Designing a minibinder against a Spiroplasma PTS IIA protein

The target was the ascorbate-specific IIA component of the PTS system from Spiroplasma clarkii.

Target sequence: MKLICKKYAVYLDNDSDDWIKNLKLGIKPLIADGVIDELWIEKLIQTTNKLGPYFVFSDLLAMPHISPDSSTKKLATGFIYCKKPLKFFGNGYEKTCQIIVPLVTTDANSHMELLAQLVSLWNDQDFIKKLTSISDQKSFDSFVAGVENES

Starting binder: QNEESPTGATPKEREIDRQFLRYLEKMLKKELKKIGSKITAEEAVEKIRKIHKIHATGLFEEYLKKQ

Folding the sequences together gives this model.
Amino acid sequence: MKLICKKYAVYLDNDSDDWIKNLKLGIKPLIADGVIDELWIEKLIQTTNKLGPYFVFSDLLAMPHISPDSSTKKLATGFIYCKKPLKFFGNGYEKTCQIIVPLVTTDANSHMELLAQLVSLWNDQDFIKKLTSISDQKSFDSFVAGVENES
Amino acid sequence: QNEESPTGATPKEREIDRQFLRYLEKMLKKELKKIGSKITAEEAVEKIRKIHKIHATGLFEEYLKKQ
Repeated sequence: MKLICKKYAVYLDNDSDDWIKNLKLGIKPLIADGVIDELWIEKLIQTTNKLGPYFVFSDLLAMPHISPDSSTKKLATGFIYCKKPLKFFGNGYEKTCQIIVPLVTTDANSHMELLAQLVSLWNDQDFIKKLTSISDQKSFDSFVAGVENES
Repeated sequence: QNEESPTGATPKEREIDRQFLRYLEKMLKKELKKIGSKITAEEAVEKIRKIHKIHATGLFEEYLKKQ
């Protein structure tokens, strides 16, 4: 499975930093392809309100995920780049992040394996250089094409 | 504190996040050795949430100060 798939890659030219509004836009390809349904983000919001933004790992990596259930229909990762960084908050905590990688898994092994692979990729300095060079739709498309071919 | 990224993160905040991602990678690799068919997907997600809570509550920064 490719870690970053063009089919689920979205560049958002957003003027708002509202994470719920922008995540709803960024997950549309995942919903359209039957990876998740509309309930997935409602469950994510509920969990975030309870636990805080538990999926924001750095200012360049947020990995929204929930425990697999009926709303998590097949294995996939999204890749959402926001021109304006989003503010995530819940339970009194706030985090800011520009790149959102929804992680949709159906079992423990795939969850841990994909998470480990993605975190390892974000620990690769060459990858981070390319990632931080994104500045518009064109450079985003070139980035995604390049990384998809390497997987 | 002198320079911020486009997200507003200071150089110190970015360094703590980098160290957290390296720590997270190590912990994930250790957990992968244990998982096999032993735990449910819910339990796997909960382990990651516990690790992230250490970062989100500032406990990881305190851990680094003791290193």

All structures, and all effects of a change on binding, were computed rather than measured.

1. R18E, in the binder's first helix, ranked far lower than the starting design, which remained the parent. R18 had only grazed the target's N123, yet the variant could not be placed reliably on the target. Reversing the charge may have mattered, but the contacts did not explain the loss.

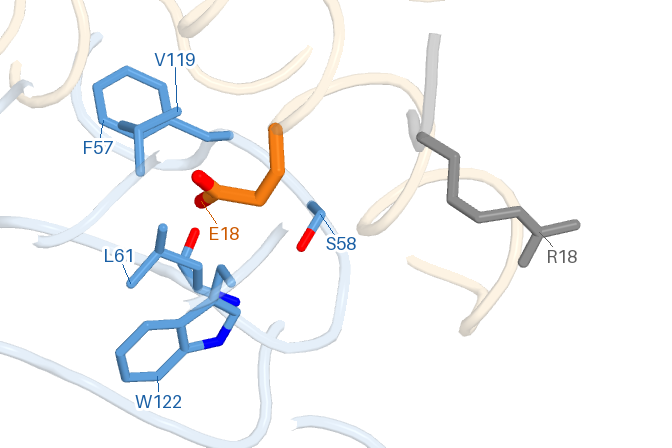
R18E overlaid on the parent's pose, with the old side chain gray, the new one orange and target residues, including F57, V119 and W122, blue. Only one of the repeated predictions is pictured each time, with dashes for its possible hydrogen bonds; the description keeps to bonds found in a majority of the models.

2. With L21F, predicted affinity fell sharply. In the first helix, L21 had rested against the target's F57 and made a backbone hydrogen bond with its N123. No clear binding mode emerged with phenylalanine, which is also hydrophobic but was perhaps too bulky or rigid here.

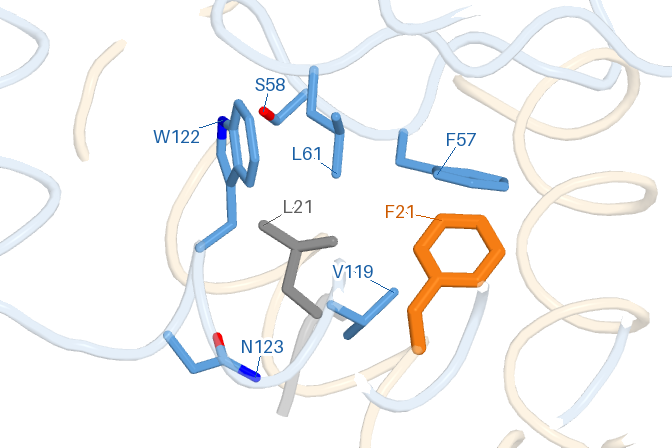
L21F overlaid on the parent's pose, near target residues F57, V119 and N123.

3. L28Q + E42Y ranked higher and became the parent. In the first helix, Q28 kept leucine's contacts with the target's L115, A116 and V119 but lost M112. In the second, E42 had lain against the target's S67, whereas Y42 just brushed A108. Nearby, binder A41 traded the target's P68 and D107 for N109, binder V45 gained A108 and M112, and binder E31 lost M112. The second helix may have settled into a better position, but neither change could be credited alone.

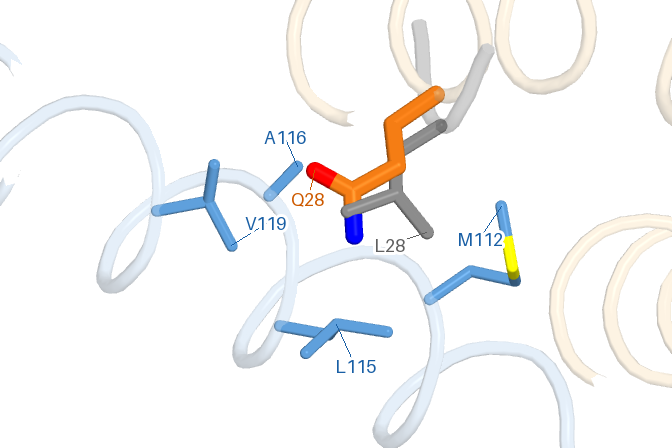
L28Q with target residues M112, L115, A116 and V119.

4. H55D was strongly disfavored by the calculation. H55, in the second helix, had leaned on the target's F57, hydrogen-bonded to that residue's backbone and made a backbone hydrogen bond with target K95. The variant had no dependable placement, plausibly because a short, charged aspartate could replace neither the ring's surface nor its hydrogen bonding.

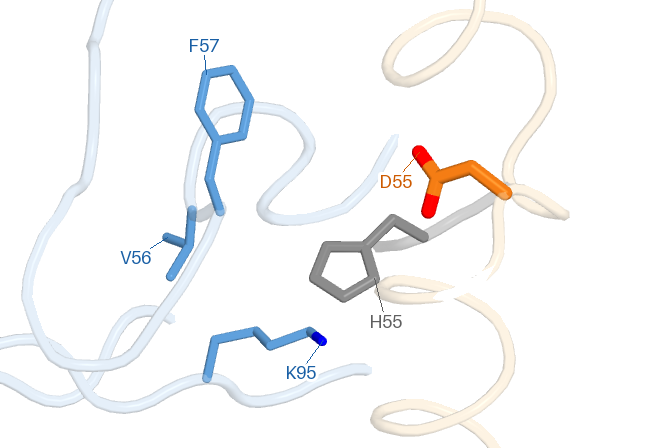
H55D overlaid on the parent's pose, near target residues V56, F57 and K95.

5. K29R left predicted affinity essentially unchanged, and the parent was kept. Both lysine and arginine only skimmed the target's S120 from the first helix, so swapping these long, positive side chains probably had little to alter.

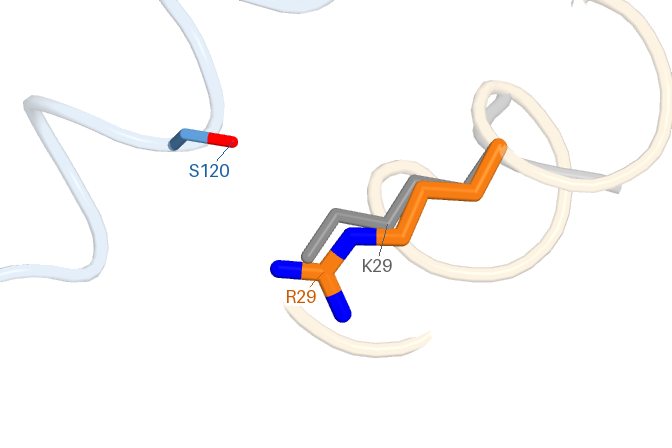
K29R beside target residue S120.

6. L21A made the modelled interaction much weaker. Alanine lacks most of the side chain that had met the target's F57, and no convincing complex formed. With phenylalanine also disfavored, this position appeared to need something close to leucine's size and shape.

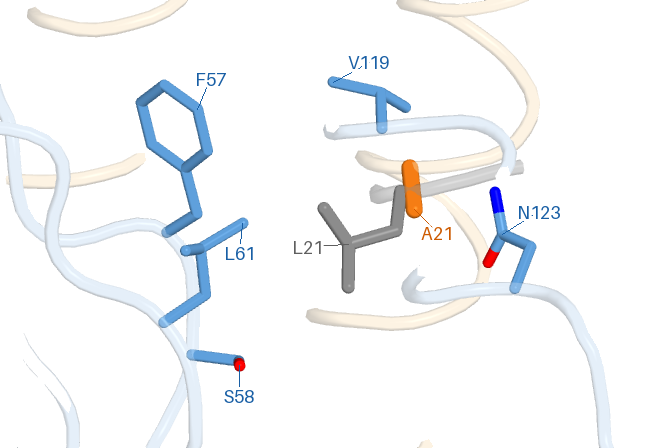
L21A with target residues F57, L61, V119 and N123.

7. L32E + A56D ranked far below the parent. Binder L32 had touched the target's M112 and E113, and binder A56 its Y54, but the variant's placement was uncertain. Repulsion from target E113, or the cost of burying a carboxylate at either site, could have been responsible; the changes were not tested separately.

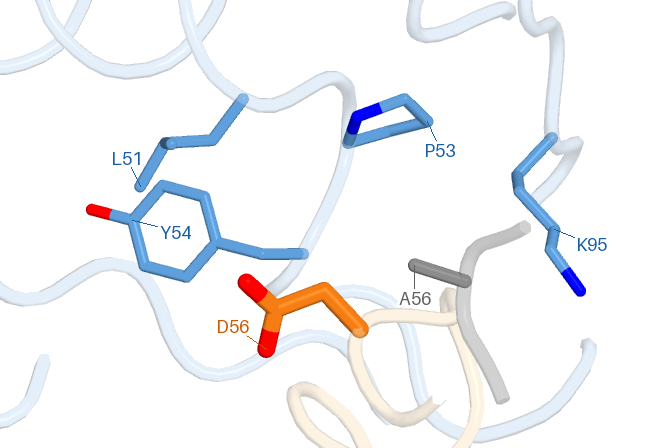
A56D overlaid on the parent's pose, near target residues P53, Y54 and K95.

8. For E25F + A56S, predicted affinity was much lower. E25, in the first helix, had hydrogen-bonded to the target's S120 and N123, which a phenylalanine side chain cannot do. Serine meanwhile added a polar group where alanine had met target Y54. Either change might have left the variant without a well-defined binding mode.

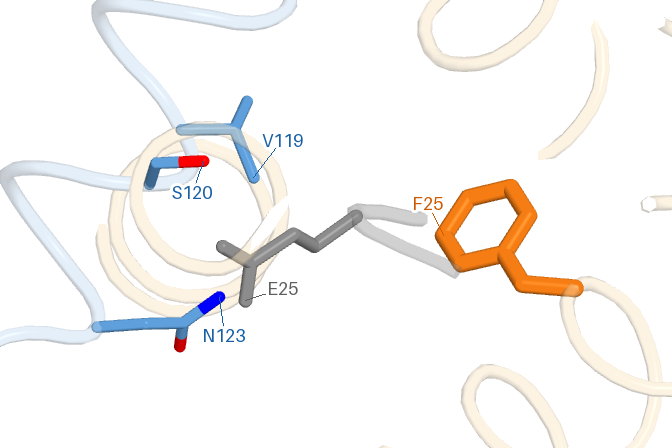
E25F overlaid on the parent's pose, near target residues V119, S120 and N123.

9. A56I on its own greatly decreased predicted affinity. Alanine's methyl group had sat against the target's Y54, and the isoleucine variant found no reliable fit. This part of the second helix probably lay too close to the target for a larger, branched side chain.

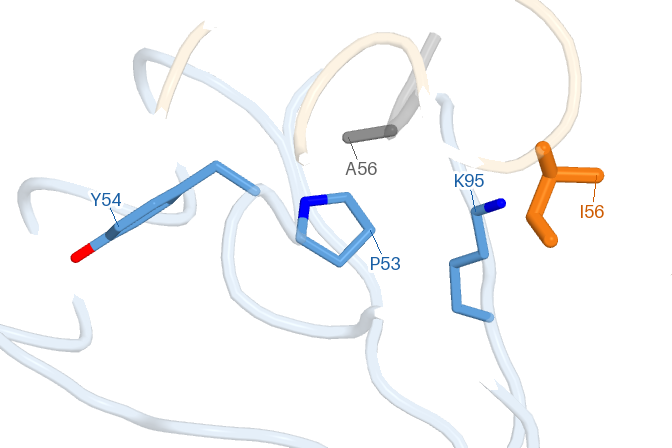
A56I overlaid on the parent's pose, near target residues P53, Y54 and K95.

10. E25I ranked much lower. Isoleucine offered no polar group to replace glutamate's hydrogen bonds to the target's S120 and N123, and the complex became uncertain. This time the loss could be assigned to position 25 alone.

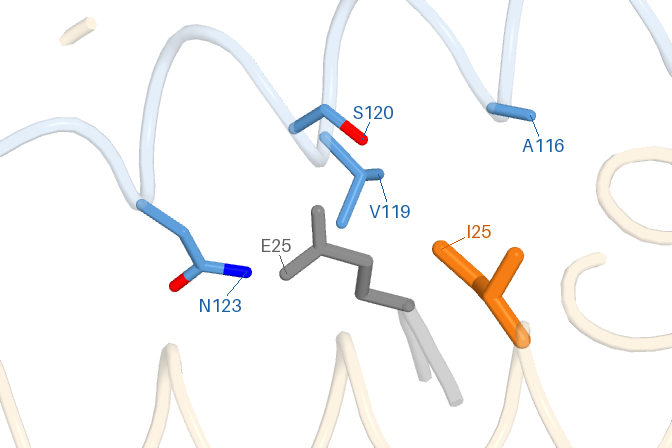
E25I overlaid on the parent's pose, near target residues A116, S120 and N123.

11. L24V weakened the modelled interaction considerably. From the first helix, leucine had spanned the target's F57 and V119. Valine, a carbon shorter, lost F57 and scarcely reached V119, while binder Q28 also lost its contact with V119. Hydrophobic character apparently was not enough without the reach.

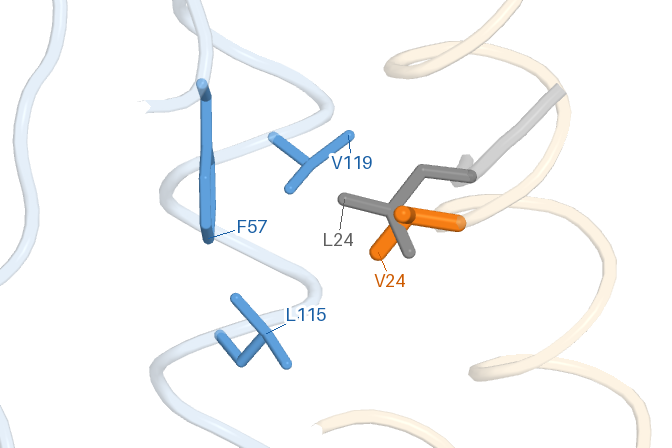
L24V with target residues F57, L115 and V119.

12. E25Y was heavily disfavored, and no trustworthy placement was found. Tyrosine can form hydrogen bonds, but its hydroxyl sits at the end of a rigid ring. As with phenylalanine and isoleucine, the likely problem was losing a flexible carboxylate suited to the target's S120 and N123.

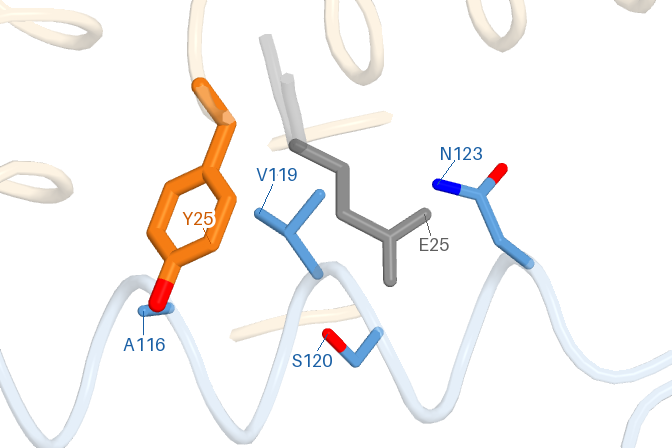
E25Y overlaid on the parent's pose, near target residues V119, S120 and N123.

13. With H52Q, predicted affinity increased greatly, and the variant became the parent. H52, in the second helix, had hydrogen-bonded to the target's backbone in the starting design, but after L28Q + E42Y it only rested against target F57. Glutamine kept that contact and made a hydrogen bond to the backbone of target Y54, although binder H55 lost its bond to the F57 backbone. The flexible amide may have reached its partner more easily than histidine's ring could.

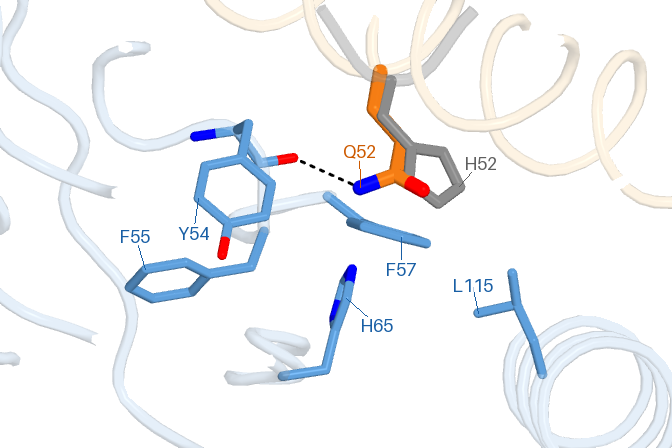
H52Q with target residues Y54, F55, F57 and H65.

14. A44P ranked far lower than the new parent. Alanine had nestled against the target's M112, which proline hardly touched. Binder A41 and V45 lost target A108 as binder Y42 gained it, and binder Q28 exchanged target V119 for M112. Proline lacks the backbone hydrogen that helps hold a helix together, so these shifts may have reflected a distorted second helix.

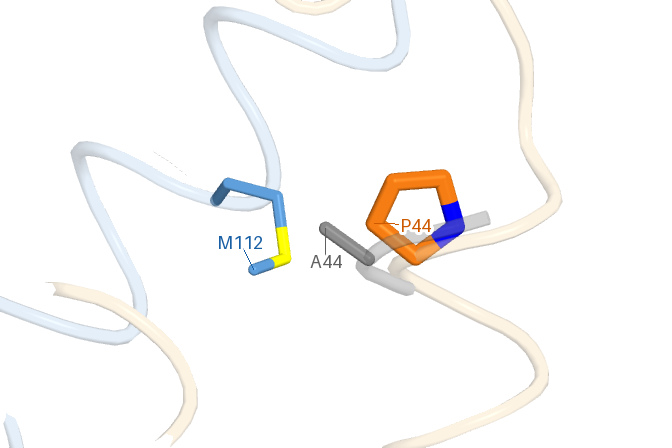
A44P beside target residue M112.

15. V45M ranked about level with the parent and was not carried forward. Methionine met the same target residues as valine: A108, H111 and M112. The site seemed to accept a longer, flexible hydrophobic chain without rewarding it.

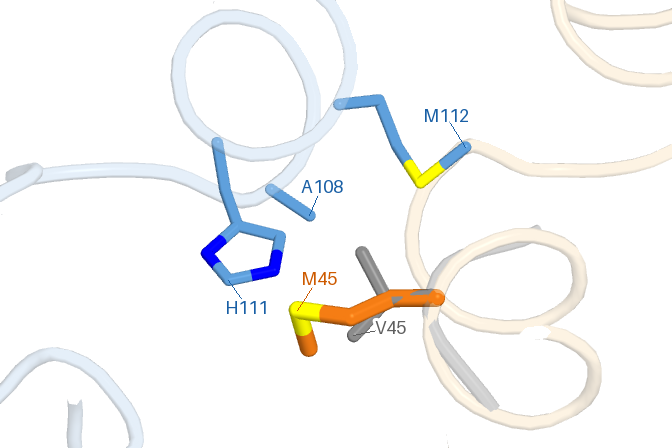
V45M with target residues A108, H111 and M112.

16. L24Y + V45W lowered predicted affinity steeply. Binder L24 had fitted against the target's F57 and V119, and binder V45 against its A108, H111 and M112. With large aromatic rings at both sites, the variant could not be positioned with confidence. Crowding was a plausible cause, though it could have arisen at either position.

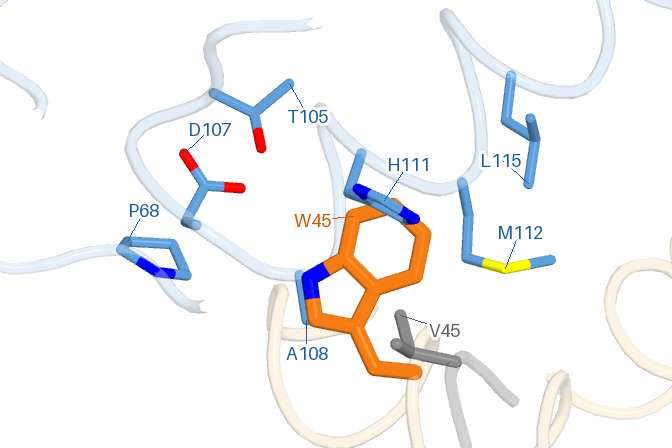
V45W overlaid on the parent's pose, near target residues A108, H111, M112 and L115.

17. Q28L, a return to the starting residue, strengthened the modelled interaction and was adopted. Leucine retained the contacts with the target's L115, A116 and V119 and recovered M112, a nonpolar patch that presumably suited it better than a polar amide. This hinted that E42Y had driven the gain in variant 3, although the arrival of Q52 in between left that uncertain.

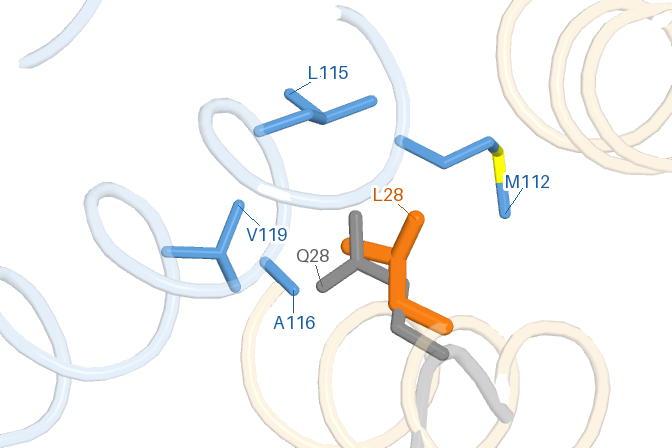
Q28L with target residues M112, L115, A116 and V119.

18. I48W was strongly disfavored by the calculation. I48, in the second helix, had contacted the target's M112, and the tryptophan variant had no clear placement. Several binder side chains already surrounded that methionine, probably leaving too little room for an indole ring.

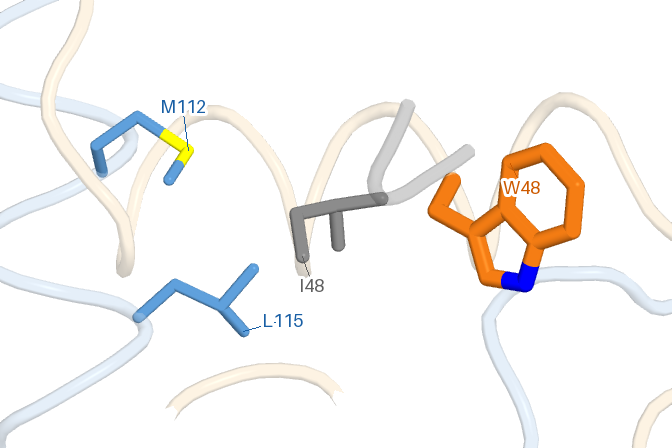
I48W overlaid on the parent's pose, near target residues M112 and L115.

The best design was variant 17, which differed from the start only by E42Y + H52Q. It ranked far higher than the starting design, and its interface was predicted with confidence.

Final binder: QNEESPTGATPKEREIDRQFLRYLEKMLKKELKKIGSKITAYEAVEKIRKIQKIHATGLFEEYLKKQ

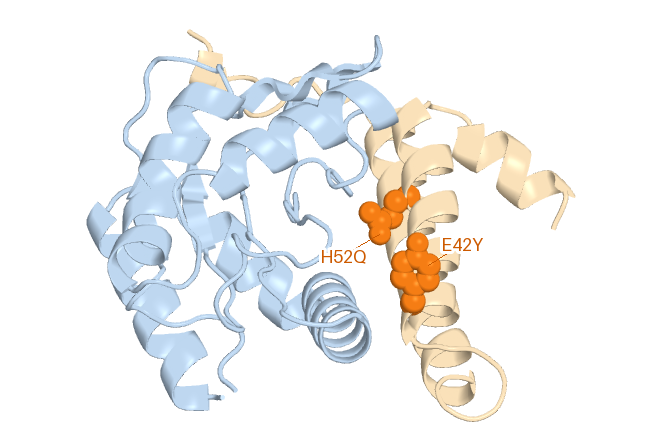
The final complex, with the target pale blue, the binder pale orange and the side chains changed by E42Y + H52Q as orange spheres.

Overall, the predictions favored closely fitted aliphatic side chains over the target's F57, M112, L115 and V119. Leucines at binder positions 21, 24, 28 and 32 carried the first helix's share, while A44, V45 and I48 in the second helix gathered around target M112. Methionine was tolerated at 45, and a small alanine was preferred to isoleucine at 56. Binder Y42 was retained, though its own contacts did not explain a benefit.

The favored polar residues were binder E25, facing the target's S120 and N123, and binder Q52 and H55, which hydrogen-bonded to the backbone of the target loop at Y54 and V56. The predictions argued against shortening the binder's L21 or L24, adding bulk at 21, 48 or 56, putting hydrophobic or aromatic residues at 25, introducing acids at 18 or 55, and placing proline in the helix at 44.